Editing a minibinder against a Kocuria helix-turn-helix protein

The target is a helix-turn-helix DNA binding domain protein from Kocuria.

Target sequence: MSSADSSSETLGGLTATAAQRDREKREAVQRRNAAIRAARRDGARPADLTRESALHPQMVYRIISAASPEPEAGDVAALAEAARTATTRYEDALTRRNDAIRAAVDDGMKVVEVMEATGLSHQTIHVVRKDATTH

Starting binder sequence: MLDKLNEYPPDTQGFILLQVQIDDPDKLVEYLKKNYPEISEEVLESAKNGEDGWVEPLKKKFGKKFYEATPEEVEKKMKEVKKIIKELQ

The predicted pose of the binder on its target:
Amino acid sequence: MSSADSSSETLGGLTATAAQRDREKREAVQRRNAAIRAARRDGARPADLTRESALHPQMVYRIISAASPEPEAGDVAALAEAARTATTRYEDALTRRNDAIRAAVDDGMKVVEVMEATGLSHQTIHVVRKDATTH
Amino acid sequence: MLDKLNEYPPDTQGFILLQVQIDDPDKLVEYLKKNYPEISEEVLESAKNGEDGWVEPLKKKFGKKFYEATPEEVEKKMKEVKKIIKELQ
């Protein structure tokens, strides 16, 4: 059993990991989107991009319609897979964070203490707790 | 403009909000914040950055015509939506 310091560090650490996974997901999504836009400029049809990326067609439409900086050609299928992997890692980190928040509250930690340890808003913690309550 | 959104069919509302995200992401975030308090701050920030996470919690509201549309149906619908938005400006 770790000390109380380890408990507090674990909440902060899990929150920091989720934030890092969110940044990694965002970067992977941006690379995927750039590759989709580059392929579109090179003549790929939206149906081909939908098939290659496995995204819903309305999301492909949004990607190709947005004002675009540039540049990177890339393998649409490979970059879409990388974005799915990064998204899964982020979702896993969120699950671990949220489970730890629920456990801490169940053990008597006050919401204000969870806010201090994680840096999360009261609304976010309320949503996390409400989901556990409905189970 | 978005105060009239509820006058449109649910699937059309989804496509209008998609076009709003393209044109002015801050307006999308304002709308989501006001009308969907269950959406987390993380999802709102991602929507502001042009990401799609905001769609999943609203999937049932927009319905199958929105999220099961074929690429051709999306393209046709978005041409219609662009006309709607232009006429409201």

All structures and binding effects described here are computed predictions, not measurements.

1. Problem: What happens when the binder's Glu42 goes to Asp in helix 3 and Met78 to Val in helix 5? Solution: The variant is expected to be a weaker binder than the starting design, which remains the current lead. Glu42 forms a salt bridge with target Arg97, and Met78 rests on target Tyr61. Both replacements are shorter and may fall short of these partners, but the variant cannot be placed reliably, so its contacts are unknown.

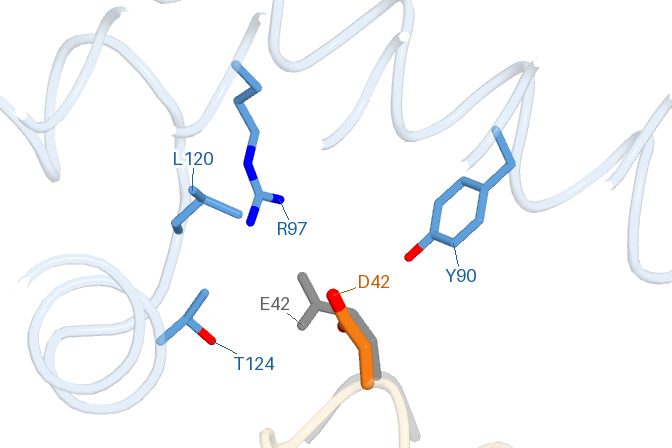
Glu42 to Asp near target Arg97 and Thr124, with the old side chain in gray, the new one in orange and target residues in blue. Dashes in these pictures mark polar contacts in a single prediction; only those that persist from model to model count as bonds in the text.

2. Problem: How does the binder fare with Gln21 to Lys in helix 1 and Glu51 to Arg in a loop? Solution: A weaker binder is expected, with no dependable bound structure. In the current lead, Gln21 grazes target Arg62 and Glu51 forms a salt bridge with target Lys25. Both edits put positive charge near positive charge, making repulsion a plausible cause.

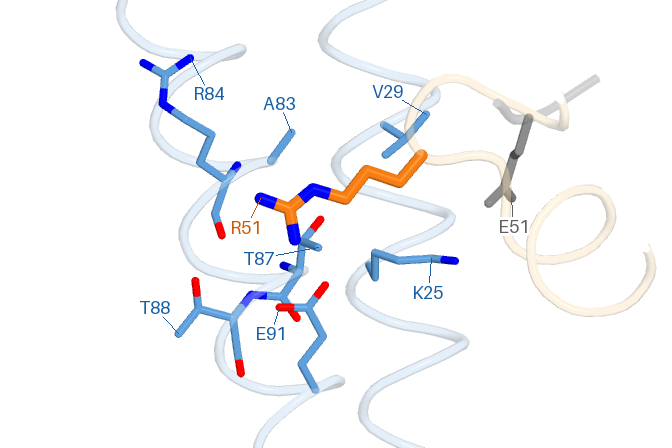
Glu51 to Arg, overlaid on the earlier design's pose, with target Lys25, Val29 and Glu91.

3. Problem: What follows from Leu18 to Phe and Gln21 to Tyr, both in binder helix 1? Solution: This pair is expected to give a weaker binder. Leu18 lies against target Gln58, while Gln21 just reaches target Arg62. Aromatic rings may crowd this patch, though the variant's placement is too uncertain to show it.

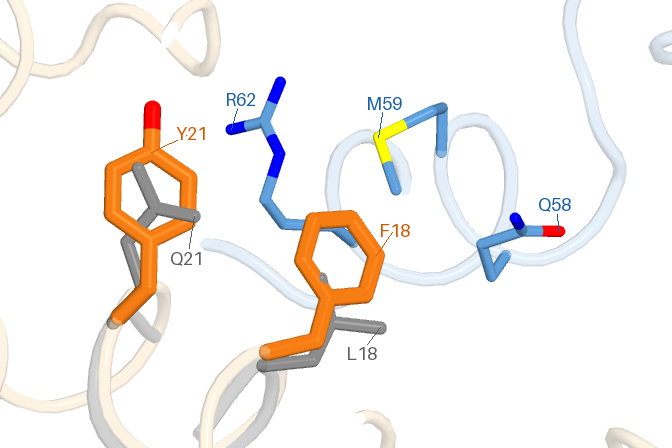
Leu18 to Phe and Gln21 to Tyr, overlaid on the earlier pose, with target Gln58, Met59 and Arg62.

4. Problem: What if the binder takes Leu18 to His in helix 1 and Tyr67 to Phe in a loop? Solution: The expected result is a weaker binder. Histidine puts a polar ring where leucine meets target Gln58, and phenylalanine removes the hydroxyl from a residue that skims target His56 and Gln58. No trustworthy complex emerges, and the two effects cannot be separated.

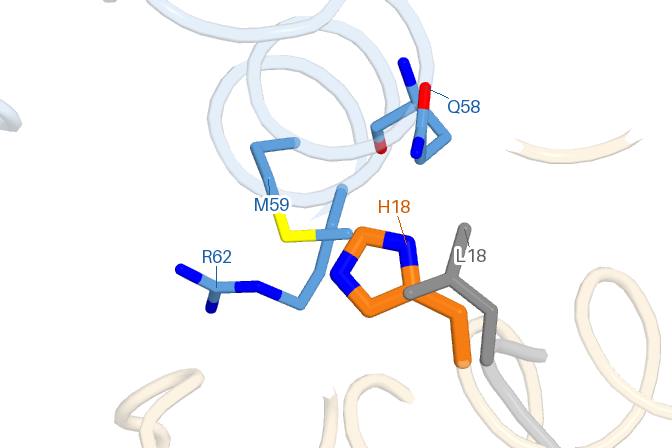
Leu18 to His, overlaid on the earlier pose, with target Gln58, Met59 and Arg62.

5. Problem: How do Leu18 to Ile in helix 1 and Asp52 to Leu in helix 4 affect the binder? Solution: It is expected to become a weaker binder. The original residues lean on target Gln58 and Met59, respectively; the new contacts are unresolved. Leucine might seem a natural partner for methionine, but losing the charge at 52, or branching closer to the backbone at 18, may spoil the fit.

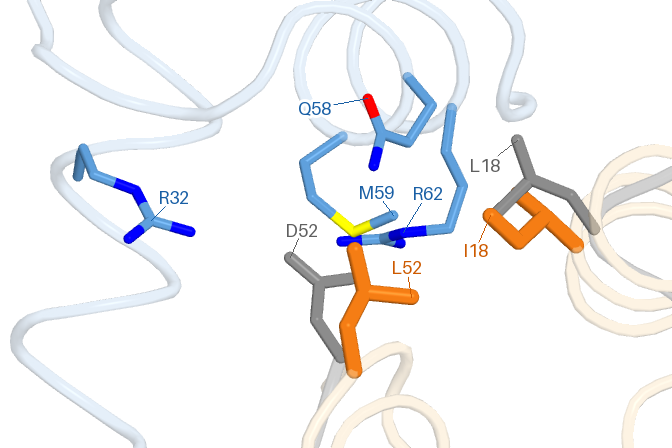
Asp52 to Leu and Leu18 to Ile, overlaid on the earlier pose, with target Arg32, Gln58, Met59 and Arg62.

6. Problem: What comes of the neighboring binder loop edits Phe66 to Tyr and Tyr67 to Leu? Solution: Together they are expected to make a weaker binder, whose position on the target is unclear. Phe66 sits against target Gln58, and Tyr67 brushes target His56 and Gln58. Adding a hydroxyl to one ring or removing the other ring could disturb how the loop settles.

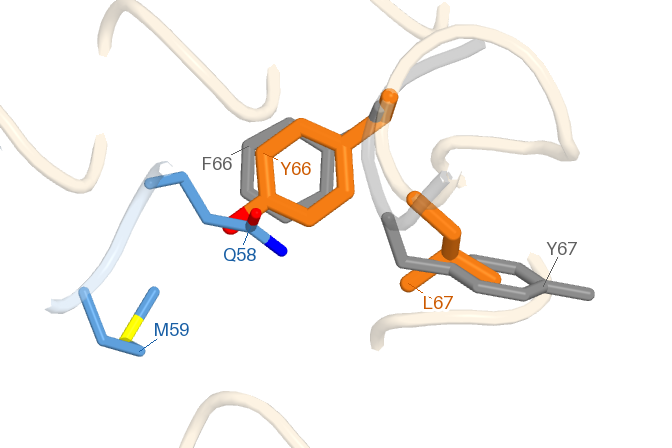
Phe66 to Tyr and Tyr67 to Leu, overlaid on the earlier pose, with target Gln58 and Met59.

7. Problem: What happens with Leu18 to Asn and Ile22 to Ala, both in binder helix 1? Solution: The variant is expected to be a stronger binder and becomes the current lead, carrying both edits forward. Where Leu18 rests on target Gln58, Asn18 hydrogen-bonds to that residue's backbone and to target Arg62, which it also lies against. Position 22 moves from target Tyr61 and Arg62 to Arg62 and Ala66.

The binder also shifts: its Gln21 settles against target Arg62, its Glu75 meets target Tyr61, and its Tyr67 gains a backbone hydrogen bond with target His56. The smaller alanine may allow this reseating, but neither edit is tested alone.

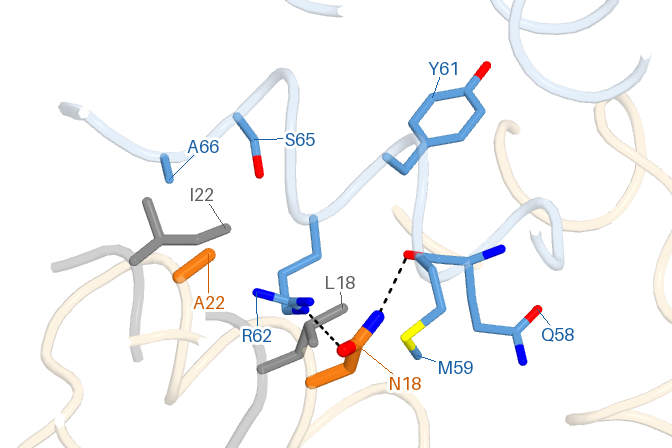
Ile22 to Ala and Leu18 to Asn, with target Gln58, Tyr61, Arg62 and Ala66.

8. Problem: How does the binder respond to Ala22 to Tyr in helix 1 and Glu75 to Trp in helix 5? Solution: A much weaker binder is expected. Ala22 fits against target Arg62 and Ala66, and Glu75 against target Tyr61. Large rings may hold the helices apart, although there is no reliable structure to confirm this.

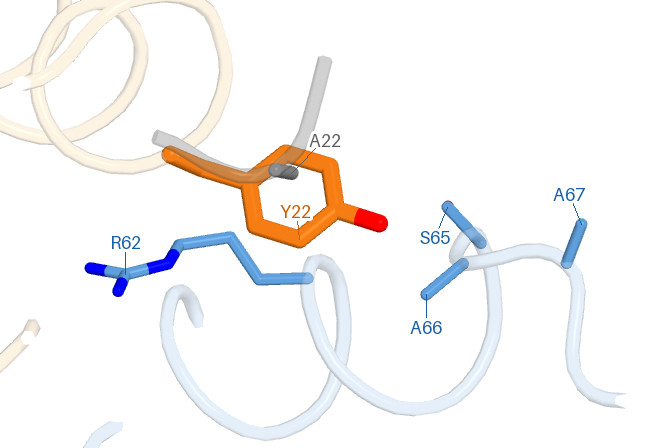
Ala22 to Tyr, with target Arg62, Ser65, Ala66 and Ala67.

9. Problem: What do Gln19 to Glu in helix 1 and Val43 to Ile in helix 3 do to the binder? Solution: They are expected to leave it a far weaker binder, with no well-defined placement. Gln19 only grazes target Ser65, and Val43 has no consistent target partner. These contacts do not explain so large a loss.

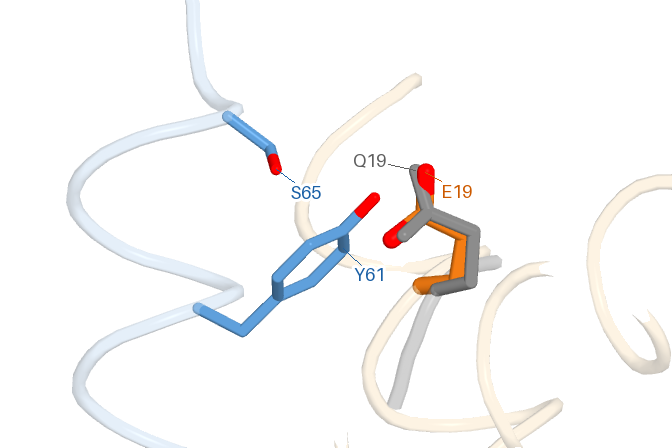
Gln19 to Glu, with target Tyr61 and Ser65.

10. Problem: What follows from Glu41 to Asp and Asn49 to Trp, both in binder helix 3? Solution: This pair is expected to give a stronger binder, and both edits join the current lead. Glu41 hydrogen-bonds to target Ser121 and Thr124 and rests on target Gln123. The shorter Asp41 keeps the Ser121 and Gln123 contacts, trading the Thr124 bond for a backbone hydrogen bond with Gln123. Asn49 hardly reaches target Arg26, whereas Trp49 lies against it, plausibly because a broad aromatic face suits arginine.

Nearby, binder Pro37 and Ile39 gain backbone hydrogen bonds with target Gln123, and binder Glu42 meets target Thr124. Either edit, or both, may account for the gain.

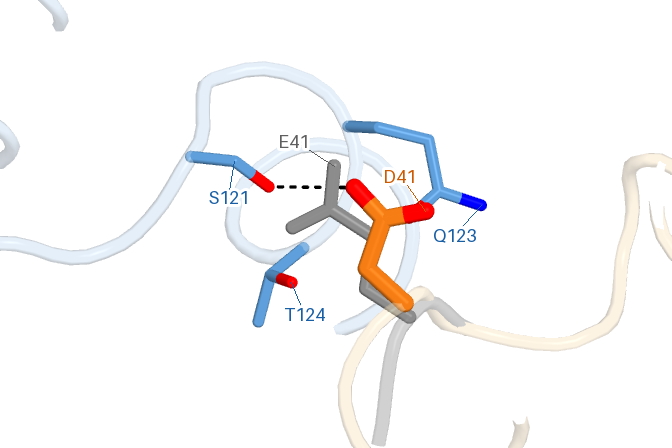
Glu41 to Asp, with target Ser121, Gln123 and Thr124.

11. Problem: What if the binder now takes Gln21 to Lys in helix 1 and Tyr67 to Leu in a loop? Solution: The expected result is a much weaker binder. In the current lead, Gln21 touches and hydrogen-bonds to target Arg62, and Tyr67 has a backbone hydrogen bond with target His56. Lysine may repel the arginine and leucine may reshape the loop, but the new contacts cannot be established.

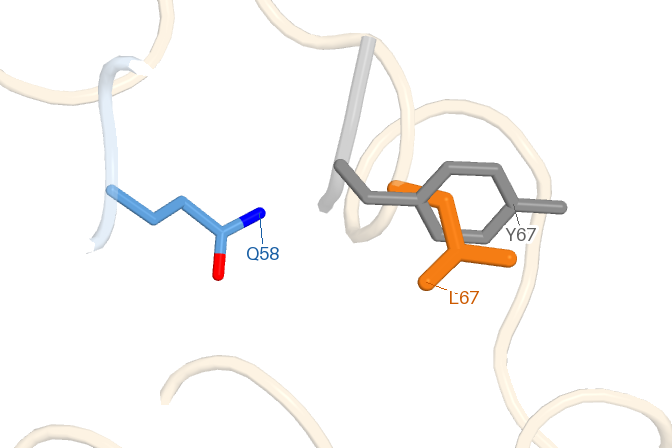
Tyr67 to Leu, with target Gln58.

12. Problem: What comes of the binder loop edits Glu38 to Ser and Phe66 to Ala? Solution: The variant is expected to be a far weaker binder. Position 38 swaps a faint contact with target Val127 for one with target Gln123. Phe66 sits against target Gln58, which Ala66 scarcely reaches, so the missing ring is a plausible cause.

Binder Ala22 also loses its contact with target Ser65, and binder Asp41 lets go of target Gln123. New contacts, from binder Asn18, Asp41 and Glu51 to target Gln58, Thr124 and Arg26 respectively, apparently do not compensate.

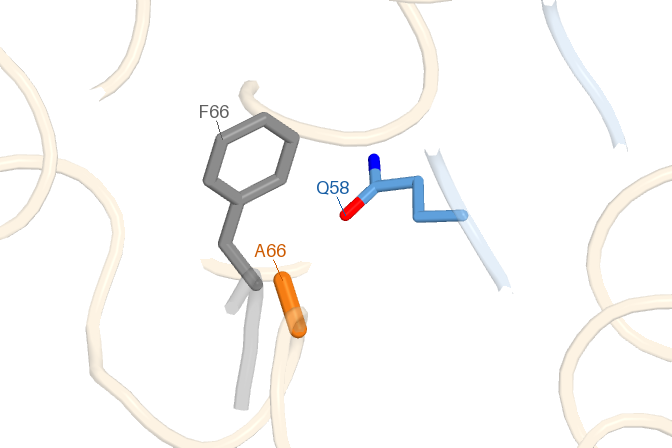
Phe66 to Ala, with target Gln58.

13. Problem: How does the binder fare with Gln19 to Ile in helix 1 and Ala69 to Gly in a loop? Solution: It is expected to become a much weaker binder, and its bound arrangement is uncertain. Gln19 skims target Tyr61 and Ser65, and Ala69 skims target Pro57. Such light contacts explain little, though glycine might loosen the loop.

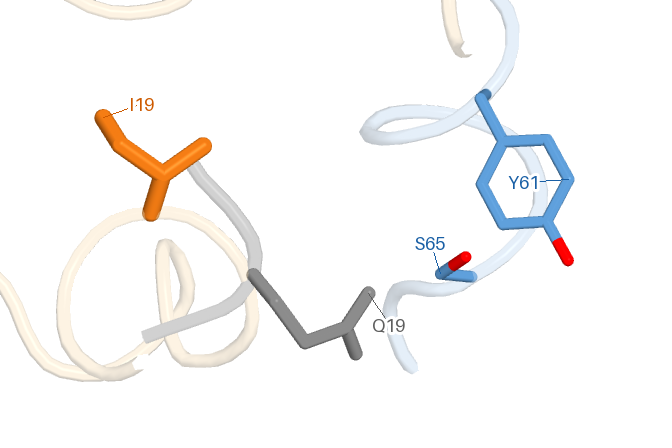
Gln19 to Ile, overlaid on the earlier pose, with target Tyr61 and Ser65.

14. Problem: What happens when the binder's Glu42 goes to Ser in helix 3 and Tyr67 to Glu in a loop? Solution: A far weaker binder is expected. Glu42 forms a salt bridge with target Arg97 and touches target Thr124, while Ser42 finds no lasting partner. Binder Pro37 and Ile39 lose their backbone bonds with target Gln123, and binder Ser40 leaves target Val127. Glu67 keeps the backbone bond with target His56, which points toward position 42 as the cause without proving it.

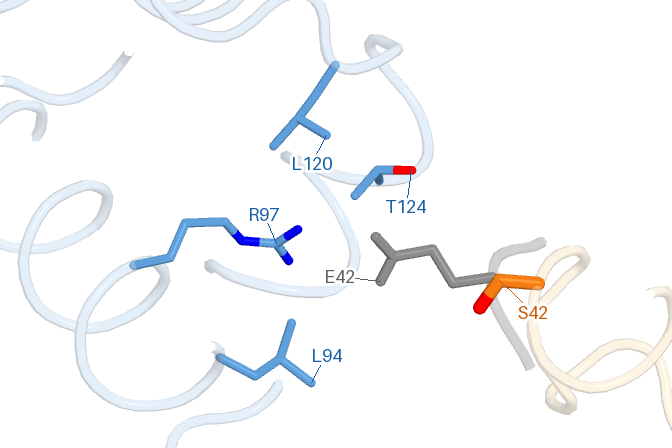
Glu42 to Ser, with target Leu94, Arg97, Leu120 and Thr124.

15. Problem: How do Asn18 to Leu in helix 1 and Ala69 to Val in a loop affect the binder? Solution: Together they are expected to make a stronger binder, which becomes the current lead. The restored Leu18 gives up asparagine's hydrogen bonds but nestles among target Gln58, Met59 and Arg62, whose side-chain carbons may suit a nonpolar partner. Val69 grazes target Pro57, as alanine does, and also target Gln58.

Binder Glu51 gains a salt bridge with target Arg26, binder Val55 meets target Met59, and binder Phe66 adds a backbone hydrogen bond with target Gln58. Broader contact may outweigh the lost bonds, though the credit cannot be divided between the edits.

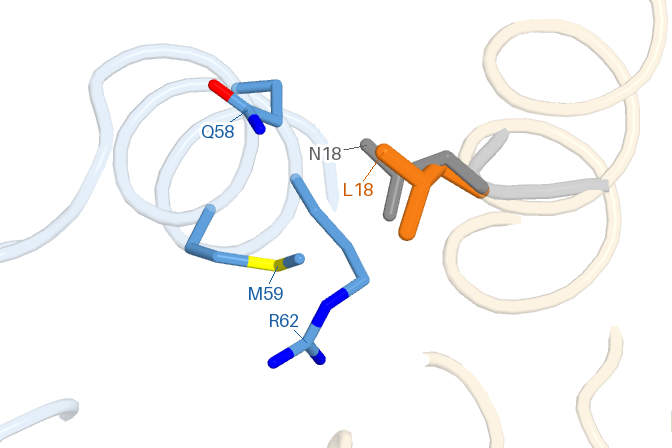
Asn18 to Leu, with target Gln58, Met59 and Arg62.

16. Problem: What if the binder takes Glu42 to Leu in helix 3 and Tyr67 to Trp in a loop? Solution: This variant is expected to be a much weaker binder, with no convincing placement. Leucine cannot reproduce Glu42's salt bridge with target Arg97. Tryptophan may also be too bulky where Tyr67 brushes target His56 and Gln58.

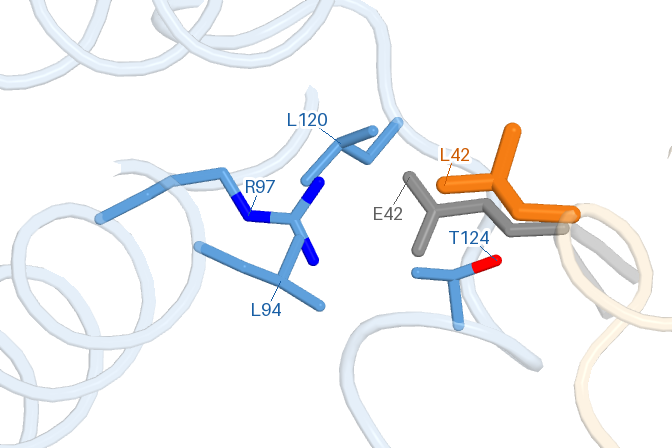
Glu42 to Leu, overlaid on the earlier pose, with target Leu94, Arg97, Leu120 and Thr124.

17. Problem: What do Tyr67 to Val in a loop and Lys82 to Phe in helix 5 do to the binder? Solution: They are expected to yield a far weaker binder. Tyr67 has only glancing contact with target His56 and Gln58, as does Lys82 with target Tyr61. With the variant's own interface unresolved, these contacts leave the loss unexplained.

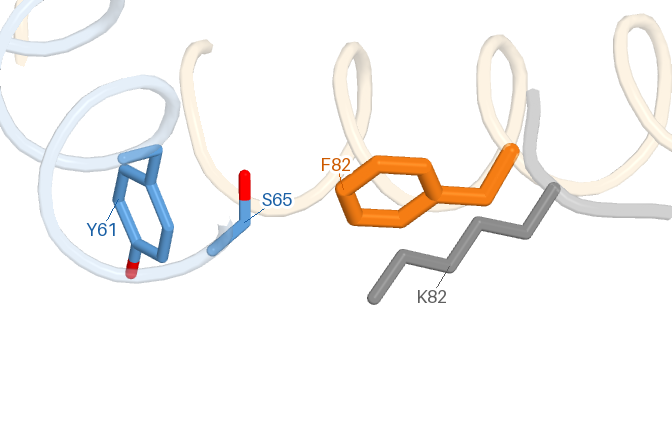
Lys82 to Phe, with target Tyr61 and Ser65.

The best design overall is variant 15, which is expected to be a far stronger binder than the start and has a confidently predicted interface. It carries Ile22 to Ala, Glu41 to Asp, Asn49 to Trp and Ala69 to Val, with position 18 back at leucine.

Final binder sequence: MLDKLNEYPPDTQGFILLQVQADDPDKLVEYLKKNYPEISDEVLESAKWGEDGWVEPLKKKFGKKFYEVTPEEVEKKMKEVKKIIKELQ

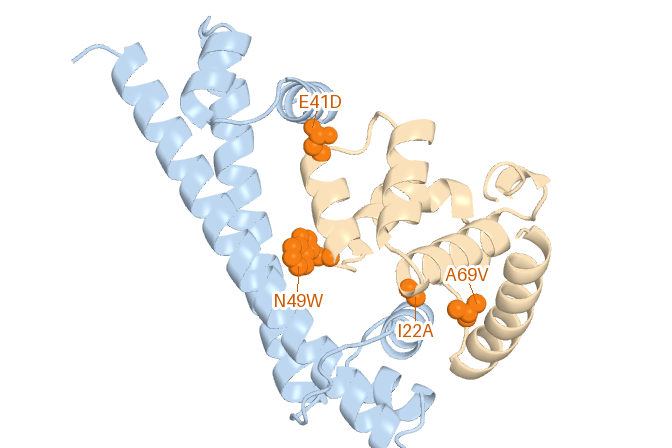
The whole final complex, with the target in pale blue, the binder in pale orange and side chains that differ from the start as orange spheres.

The predictions favor a binder that covers the target helix from Pro57 to Ser65 with largely nonpolar side chains. Binder Phe15, Leu18 and Phe66 gather at target Gln58, binder Asp52 and Val55 meet target Met59, and binder Pro71, Val74 and Met78 cover target Pro57 and Tyr61. Alongside, they favor a neutral glutamine at binder position 21, against target Arg62, and a small alanine at 22.

Beyond that helix, they favor acidic binder residues: Glu42 for target Arg97, Glu51 for target Lys25 and Arg26, and Asp41 for target Ser121, with nearby backbone bonds to target Gln123. Binder Trp49 adds an aromatic face against target Arg26.

On the binder, the predictions disfavor positive charge at 21 or 51, rings at 18 or 22, and replacing Glu42 or Phe66. Every variant that replaces Gln19 or Tyr67 is also expected to be weaker, so a light contact need not mark a freely editable position. Because the edits all come in pairs, each single-residue preference remains an inference.